# A minibinder against Hyperthermus butylicus QueE

A loop proline, hemmed in by the binder's tyrosines, marked the modelled binding site on 7-carboxy-7-deazaguanine synthase (QueE) from Hyperthermus butylicus. Further loops and a charged helix completed the surface facing this 99-residue minibinder. All structures and binding outcomes here were computed, not measured.

Target sequence: MSRSARRKTSALNTVLRVVEVFASIQGEGPFTGTYSVFVRLAGCNLRCPFCDTRYAWSLEAGKPLGVEELVEEIARYEPSLVVITGGEPLLQRHPLNSLVEGLESLGLRVQLETNGILPAPARDEQLWRVYHVVSPKDVPVRVPGAKLHPSWVDYARATGRAWFKFLVANEQHVREVAEYVAKLGIPRSRVYIMPLTPEKLDMKELLELHSRIASLAVKWRLNFSPRLHLLVQLP

Starting binder: SDFLRLAKIYQRAAERALRKGDYEKAVYYLYLVAELALEKGDLELAIEYLEKAAEIAQRANLRELEARVYELLARVYEALGDKEKAEEYRRKAEEIREG

Backbone model:
Amino acid sequence: MSRSARRKTSALNTVLRVVEVFASIQGEGPFTGTYSVFVRLAGCNLRCPFCDTRYAWSLEAGKPLGVEELVEEIARYEPSLVVITGGEPLLQRHPLNSLVEGLESLGLRVQLETNGILPAPARDEQLWRVYHVVSPKDVPVRVPGAKLHPSWVDYARATGRAWFKFLVANEQHVREVAEYVAKLGIPRSRVYIMPLTPEKLDMKELLELHSRIASLAVKWRLNFSPRLHLLVQLP
Amino acid sequence: SDFLRLAKIYQRAAERALRKGDYEKAVYYLYLVAELALEKGDLELAIEYLEKAAEIAQRANLRELEARVYELLARVYEALGDKEKAEEYRRKAEEIREG
Repeated sequence: MSRSARRKTSALNTVLRVVEVFASIQGEGPFTGTYSVFVRLAGCNLRCPFCDTRYAWSLEAGKPLGVEELVEEIARYEPSLVVITGGEPLLQRHPLNSLVEGLESLGLRVQLETNGILPAPARDEQLWRVYHVVSPKDVPVRVPGAKLHPSWVDYARATGRAWFKFLVANEQHVREVAEYVAKLGIPRSRVYIMPLTPEKLDMKELLELHSRIASLAVKWRLNFSPRLHLLVQLP
Repeated sequence: SDFLRLAKIYQRAAERALRKGDYEKAVYYLYLVAELALEKGDLELAIEYLEKAAEIAQRANLRELEARVYELLARVYEALGDKEKAEEYRRKAEEIREG
């Protein structure tokens, strides 16, 4: 295959539909507090009633961006972490693996956010080597069609690079999470509960909700995830 | 109490969603208020919020959420000992999920 033909094939495989790119802090999960660049990919395979990023549901909401251009844009921020989110980023799996390759070639650390419906990375994927925060939507929030793919548990065990984060609003939800992760064999050290947080709460409401869910995390011996970016008023 | 504060947070969120015409969020937050009421054992309060959620879901044609509201209403009426209402709501939910 000629050098010119190889470059054409690569260009066709290196376009992502991107909703937004911005700098902030990672406010949730195991990397809370890290200076991050967020890359929000278009498209989602769920329609959660509580979703706060509905503008990313359609693939048409994203602009087509070349992976090389995107890597250069991200690198200019000098991030400590690149967070790939969406919608559901794994809907664009092939060009996403190309993006990860480019970011890793610059030594940039990558974390993926996923609802876990699509399978975990295979060993020969670039995504195999990055961090994953998996947010199942079947328990306790019971979004239709949101079944967690079982490969994520196997991936977490094999690599140590996946954590599981659950939205909860009350103690019954926390009980359901505890039963669910026990059944799947997910150790508590890999489990986070996070407050199901409506939009536009004032600071007093935010603190009350955080305090209640954090207390439940302690009671049930689970990790707590804040929404730190909301508490400090960052995007 | 902590229950009352959380319930008010979701209740206010539902009111804001209604004002913006986001009926899906409104129904979901009212459902959460009802779950908190049920957790405390306040069955009358749970019914109040679930009936409001059902009315909104029906008018806004939110069939999946309507079915979920009916399923919880059935559980609340069963806890009250009203087996006729419990069966009525269970049947309503099944009809939505079947067709």

Each round modified the best design so far, called the reference.

## Round 1: Asp2→Glu and Leu36→Phe

In the prediction, Asp2→Glu with Leu36→Phe appeared to impair binding slightly. Binder position 2 still only grazed target Arg212, and Phe36 lay against target Asn170 as leucine had, so the ring found no new partner. The binder's Lys25 and Glu39 also lost hydrogen bonds to the target backbone. Neither change was kept.

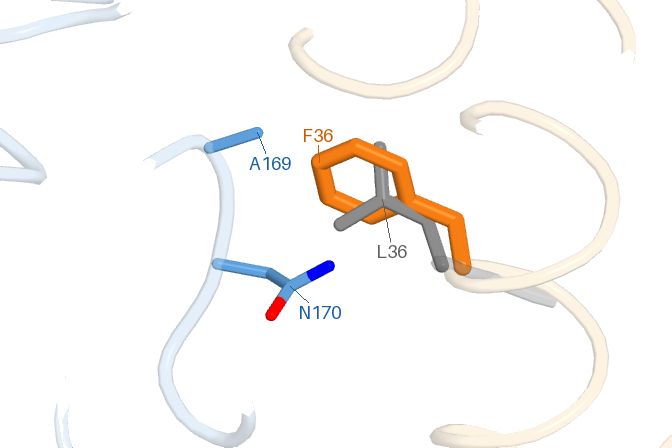
Leu36→Phe beside target Ala169 and Asn170, with the old side chain gray, the new one orange and target residues blue. Only one of the repeated predictions is pictured each time, with dashes for its possible hydrogen bonds; the text goes by what most predictions agree on, which may be fewer bonds.

## Round 2: Asp2→Glu and Glu64→Tyr

Following Asp2→Glu and Glu64→Tyr, the binder was predicted to bind about as strongly as before. Glu2 formed a salt bridge with target Arg212, but binder Glu24 lost its bridge to target Arg54, perhaps an even trade. Tyr64 simply took over the contact with target Pro144. The reference stood.

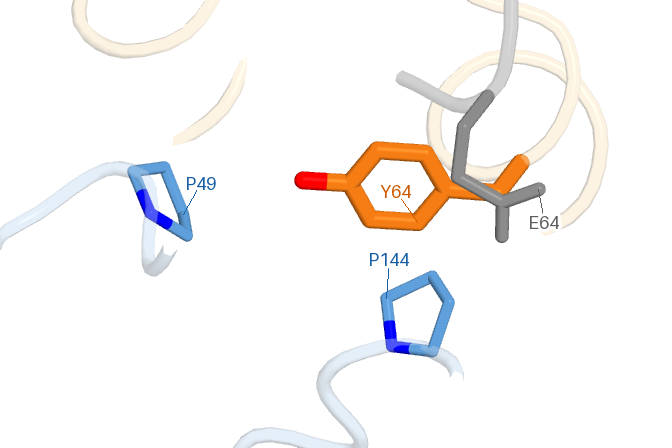
Glu64→Tyr with target Pro49 and Pro144.

## Round 3: Asp2→Glu, Lys8→Glu and Leu18→Glu

Glutamates at positions 2, 8 and 18 yielded a binder expected to grip about as firmly as the reference. None touched the target steadily, which may be why the added negative charge mattered so little. The changes were dropped.

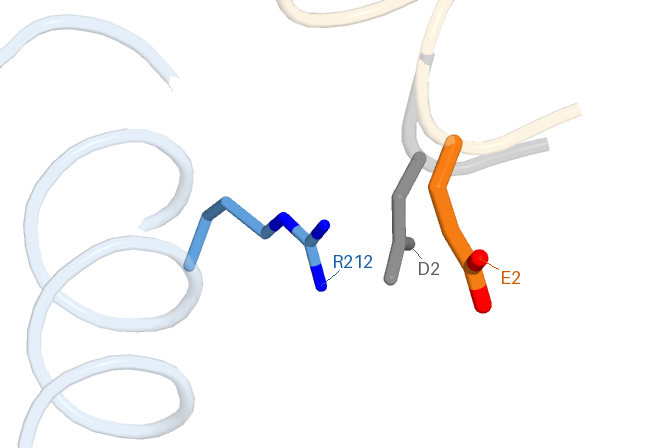
Asp2→Glu with target Arg212.

## Round 4: Asp2→Glu and Arg63→Glu

Asp2→Glu with Arg63→Glu appeared to improve predicted binding slightly. Neither new side chain held a steady contact, and binder Glu24 lost its salt bridge to target Arg54, so the contacts did not explain the gain. This design became the reference.

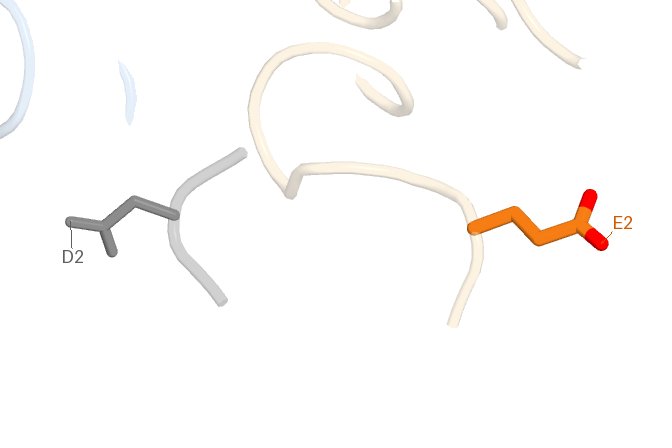
Asp2→Glu, with the old binder superimposed on the new pose and no target residue near enough to draw.

## Round 5: Arg5→His and Glu35→Lys

After Arg5→His and Glu35→Lys, modelled binding was far weaker, and the binder could no longer be placed reliably. Its Arg5 had formed a salt bridge with target Glu208, while Glu35 had hydrogen-bonded to target Asn170 and His173. Histidine is shorter than arginine and mostly neutral, and charged lysine cannot accept hydrogen bonds, so either change could have done the damage. Both were discarded.

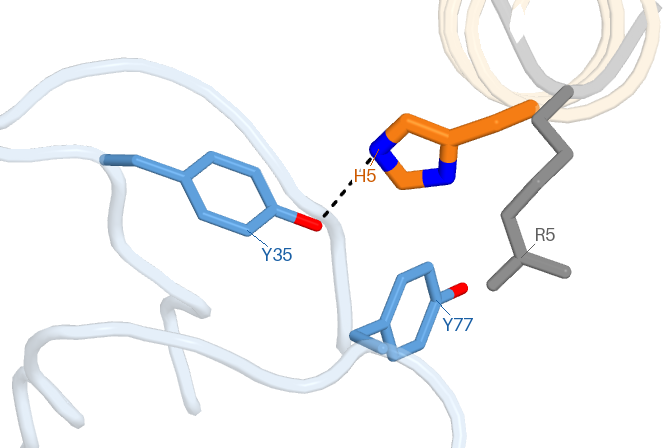
Arg5→His with target Tyr35 and Tyr77, the old binder superimposed on the new pose.

## Round 6: Leu32→Ile and Glu63→Arg

Leu32→Ile and the reversion Glu63→Arg gave a slightly firmer predicted grip. Ile32 covered the same hydrophobic patch as leucine, target Ala169 and Leu196, and nearby binder Glu35 now leaned on target His173. Position 63 still made no steady contact, so a subtle repacking around Ile32 was plausible, though unproven. Both changes were carried forward.

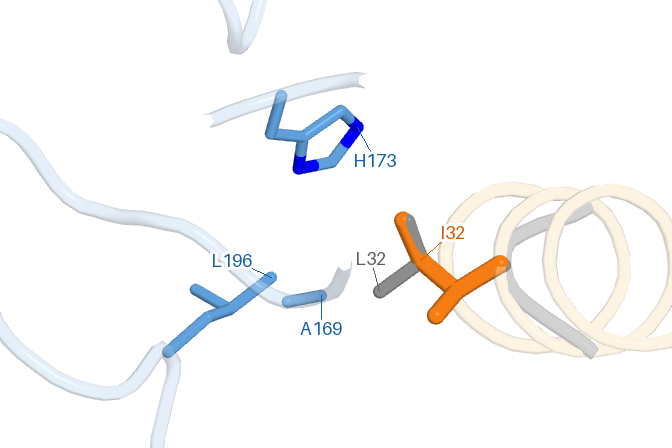
Leu32→Ile with target Ala169, His173 and Leu196.

## Round 7: Ile32→Leu and Glu71→Gln

Ile32→Leu with Glu71→Gln appeared to impair binding in the model. Leu32 still met target Ala169 and Leu196, and position 71 had no steady partner before or after. Binder Tyr10 lost touch with target Leu209, but the contacts offered little further explanation. The reference kept Ile32 and Glu71.

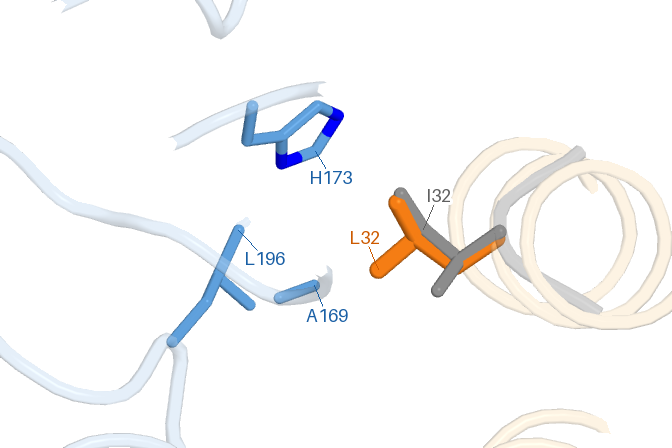
Ile32→Leu with target Ala169, His173 and Leu196.

## Round 8: Tyr29→Phe and Ile32→Leu

Following Tyr29→Phe and Ile32→Leu, the binder was predicted to bind more weakly. Phe29 rested on target Pro198 even without the hydroxyl, and position 32 kept its partners. However, binder Glu35 stopped packing against target His173, and binder Glu2 lost a salt bridge it had made to target Arg212 in the reference. Leu32 was common to this setback and the previous one, though isolated in neither. The reference was unchanged.

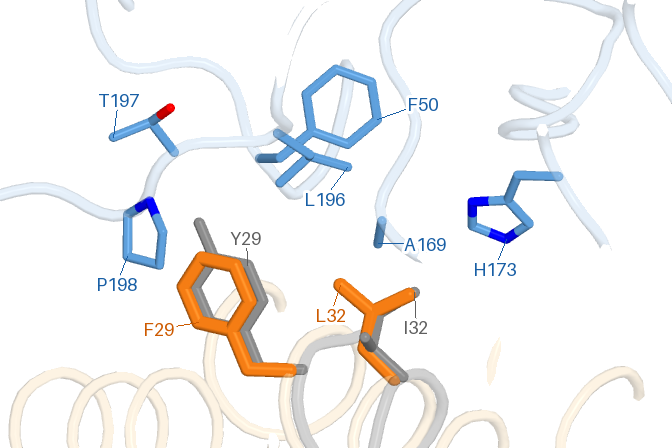
Ile32→Leu and Tyr29→Phe amid target Phe50, Ala169, His173, Leu196 and Pro198.

## Round 9: Leu6→Ile, Ile32→Leu and Arg68→Leu

Leu6→Ile, Ile32→Leu and Arg68→Leu yielded a binder computed to grip more firmly. Ile6 kept leucine's contacts with target Leu209 and Arg212 and added Glu208 on the same helix. Position 32 again kept its partners.

Binder Arg68 had hydrogen-bonded to the backbone of target Val141, but had also brought a positive charge close to target Arg142. Leu68 lay against Arg142 without that repulsion, which may have outweighed the lost bond. No single change could be credited, and all three entered the reference.

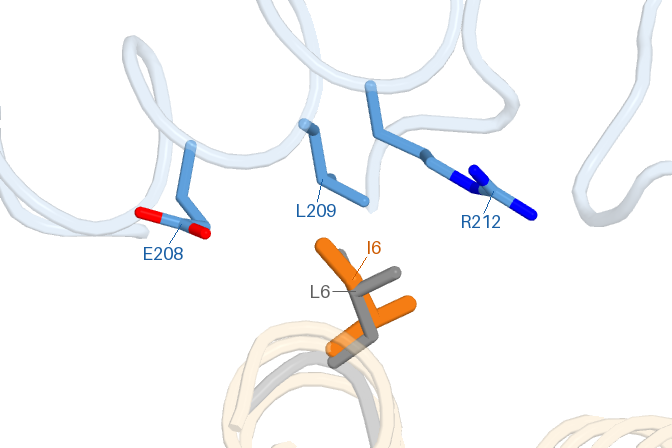
Leu6→Ile with target Glu208, Leu209 and Arg212.

## Round 10: Ile6→Leu, Glu35→Asp and Leu68→Arg

Ile6→Leu, Glu35→Asp and Leu68→Arg appeared to impair predicted binding severely. Leu6 let go of target Glu208, while Arg68 bonded to the backbone of target Val141 and Arg142. Asp35 preserved the hydrogen bonds to target Asn170 and His173 but lacked the salt bridge to Arg142 that Glu35 made in the reference, probably because aspartate is a methylene shorter. Nothing was retained.

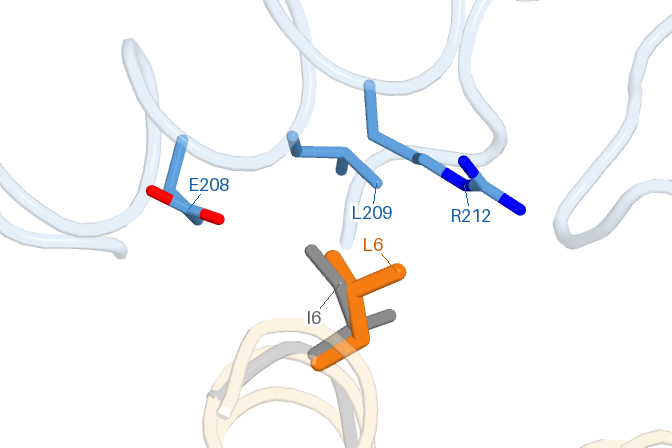
Ile6→Leu with target Glu208, Leu209 and Arg212.

## Round 11: Ile6→Leu, Leu32→Met and Leu68→Arg

With Ile6→Leu, Leu32→Met and Leu68→Arg, computed binding was far weaker. Leu6 again lost target Glu208, and Arg68 put its charge back beside target Arg142. Met32 left target Ala169 and Leu196 for His173, and binder Glu35 lost its salt bridge. Since leucine and isoleucine had both stayed on that patch, it seemed to suit branched side chains better than flexible methionine. The reference stood.

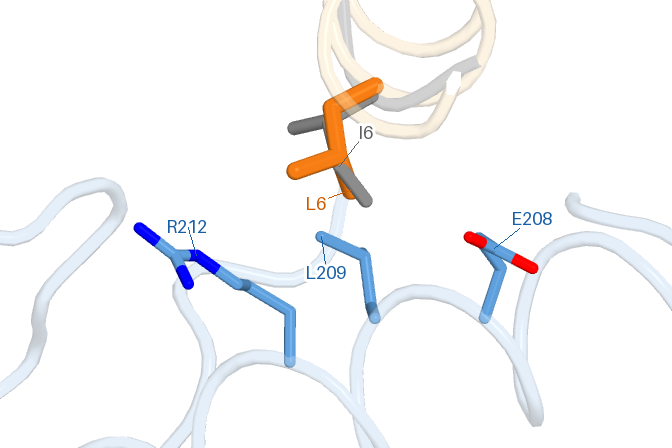
Ile6→Leu beside target Glu208, Leu209 and Arg212.

## Round 12: Ile6→Met and Leu68→Arg

Ile6→Met and Leu68→Arg produced a binder expected to grip less firmly. Met6 touched the same target residues as isoleucine. Arg68 regained its backbone hydrogen bonds along with the like-charge approach to target Arg142, while binder Tyr28 lost its bond to the backbone of target Val141. That cast suspicion on Arg68, although methionine might also have fitted less well. Neither was kept.

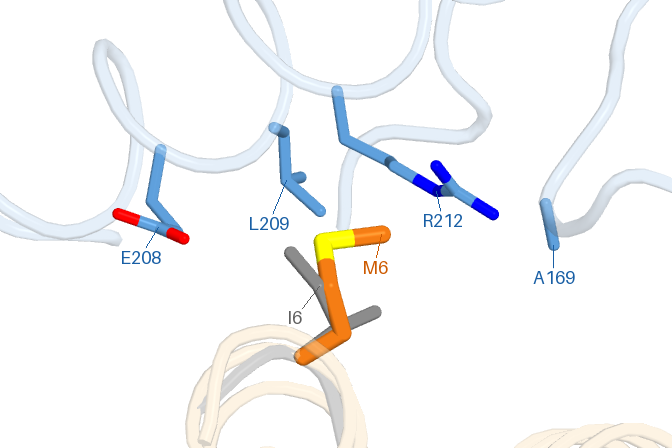
Ile6→Met with target Ala169, Glu208, Leu209 and Arg212.

## Round 13: Ile6→Leu, Leu68→Arg and Leu72→Trp

Ile6→Leu, Leu68→Arg and Leu72→Trp appeared to impair modelled binding greatly. Leu6 gave up target Glu208, Arg68 bonded to the backbone of target Arg142, and the binder's Lys20 and Glu24 lost salt bridges to target Glu199 and Arg54. Trp72 had no steady target contact, so any harm from its bulk was presumably indirect. The design was set aside.

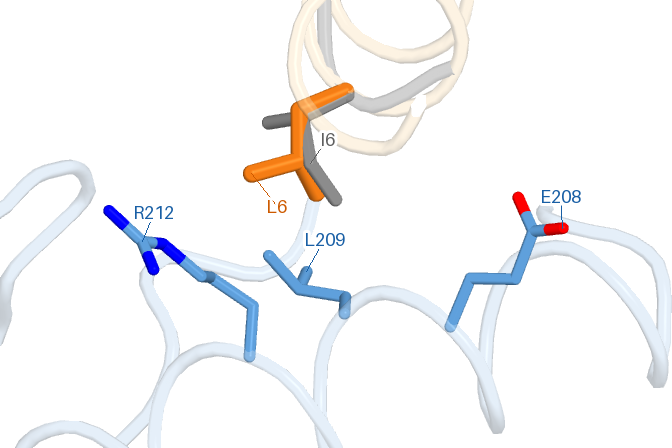
Ile6→Leu near target Glu208, Leu209 and Arg212.

## Round 14: Ile6→Leu, Leu68→Arg and Arg75→Lys

Following Ile6→Leu, Leu68→Arg and Arg75→Lys, predicted binding was weaker. Lys75 avoided the close approach Arg75 had made to target Arg142, but Arg68 brought positive charge back there, and Leu6 again lost target Glu208. The same reversions had accompanied larger losses with Asp35, Met32 or Trp72, hinting that those residues carried costs of their own, unless Lys75 helped here. The reference stayed.

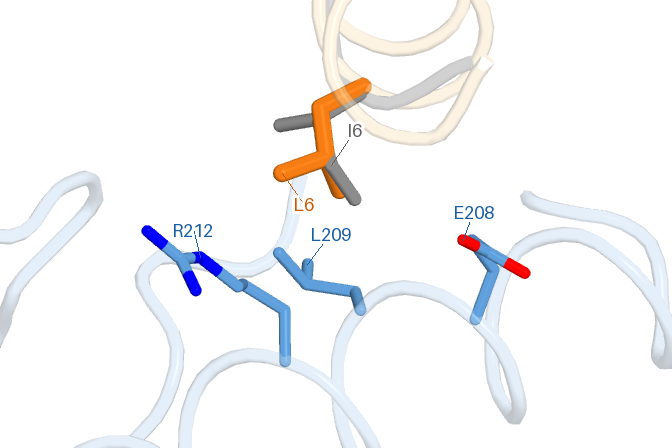
Ile6→Leu alongside target Glu208, Leu209 and Arg212.

## What this target wants

The best design came from round 9 and was predicted to bind far better than the start, with a confidently modelled interface. Its net changes were Asp2→Glu, Leu6→Ile and Arg68→Leu.

Final binder: SEFLRIAKIYQRAAERALRKGDYEKAVYYLYLVAELALEKGDLELAIEYLEKAAEIAQRANLRELEALVYELLARVYEALGDKEKAEEYRRKAEEIREG

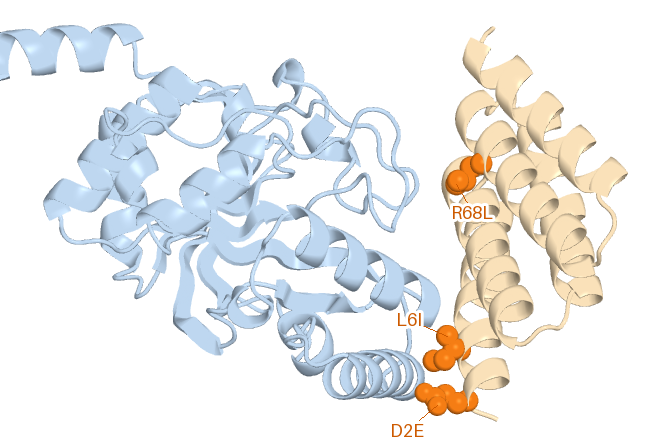
The final complex, with the target pale blue, the binder pale orange and side chains that differ from the start as orange spheres.

On the binder's first helix, the predictions favored hydrophobic Ile6 and Ile9 against the target helix, flanked by Glu2, Arg5 and Arg12 pairing with target Arg212, Glu208 and Glu205, respectively. The binder's aromatic Tyr10 and Tyr29 covered target Pro198, and its Tyr28 covered target Pro49 and Phe50. Acidic binder residues 22 and 24 met target Arg54. Several of these positions were never varied, so their importance was inferred from structure alone.

The predictions also favored a branched aliphatic residue at binder position 32, glutamate at 35 to reach target Asn170, His173 and Arg142, and uncharged leucine at 68 beside that arginine. They disfavored designs with lysine or aspartate at 35, methionine at 32, histidine at 5, tryptophan at 72 or a restored Arg68, although each was tested only alongside other changes.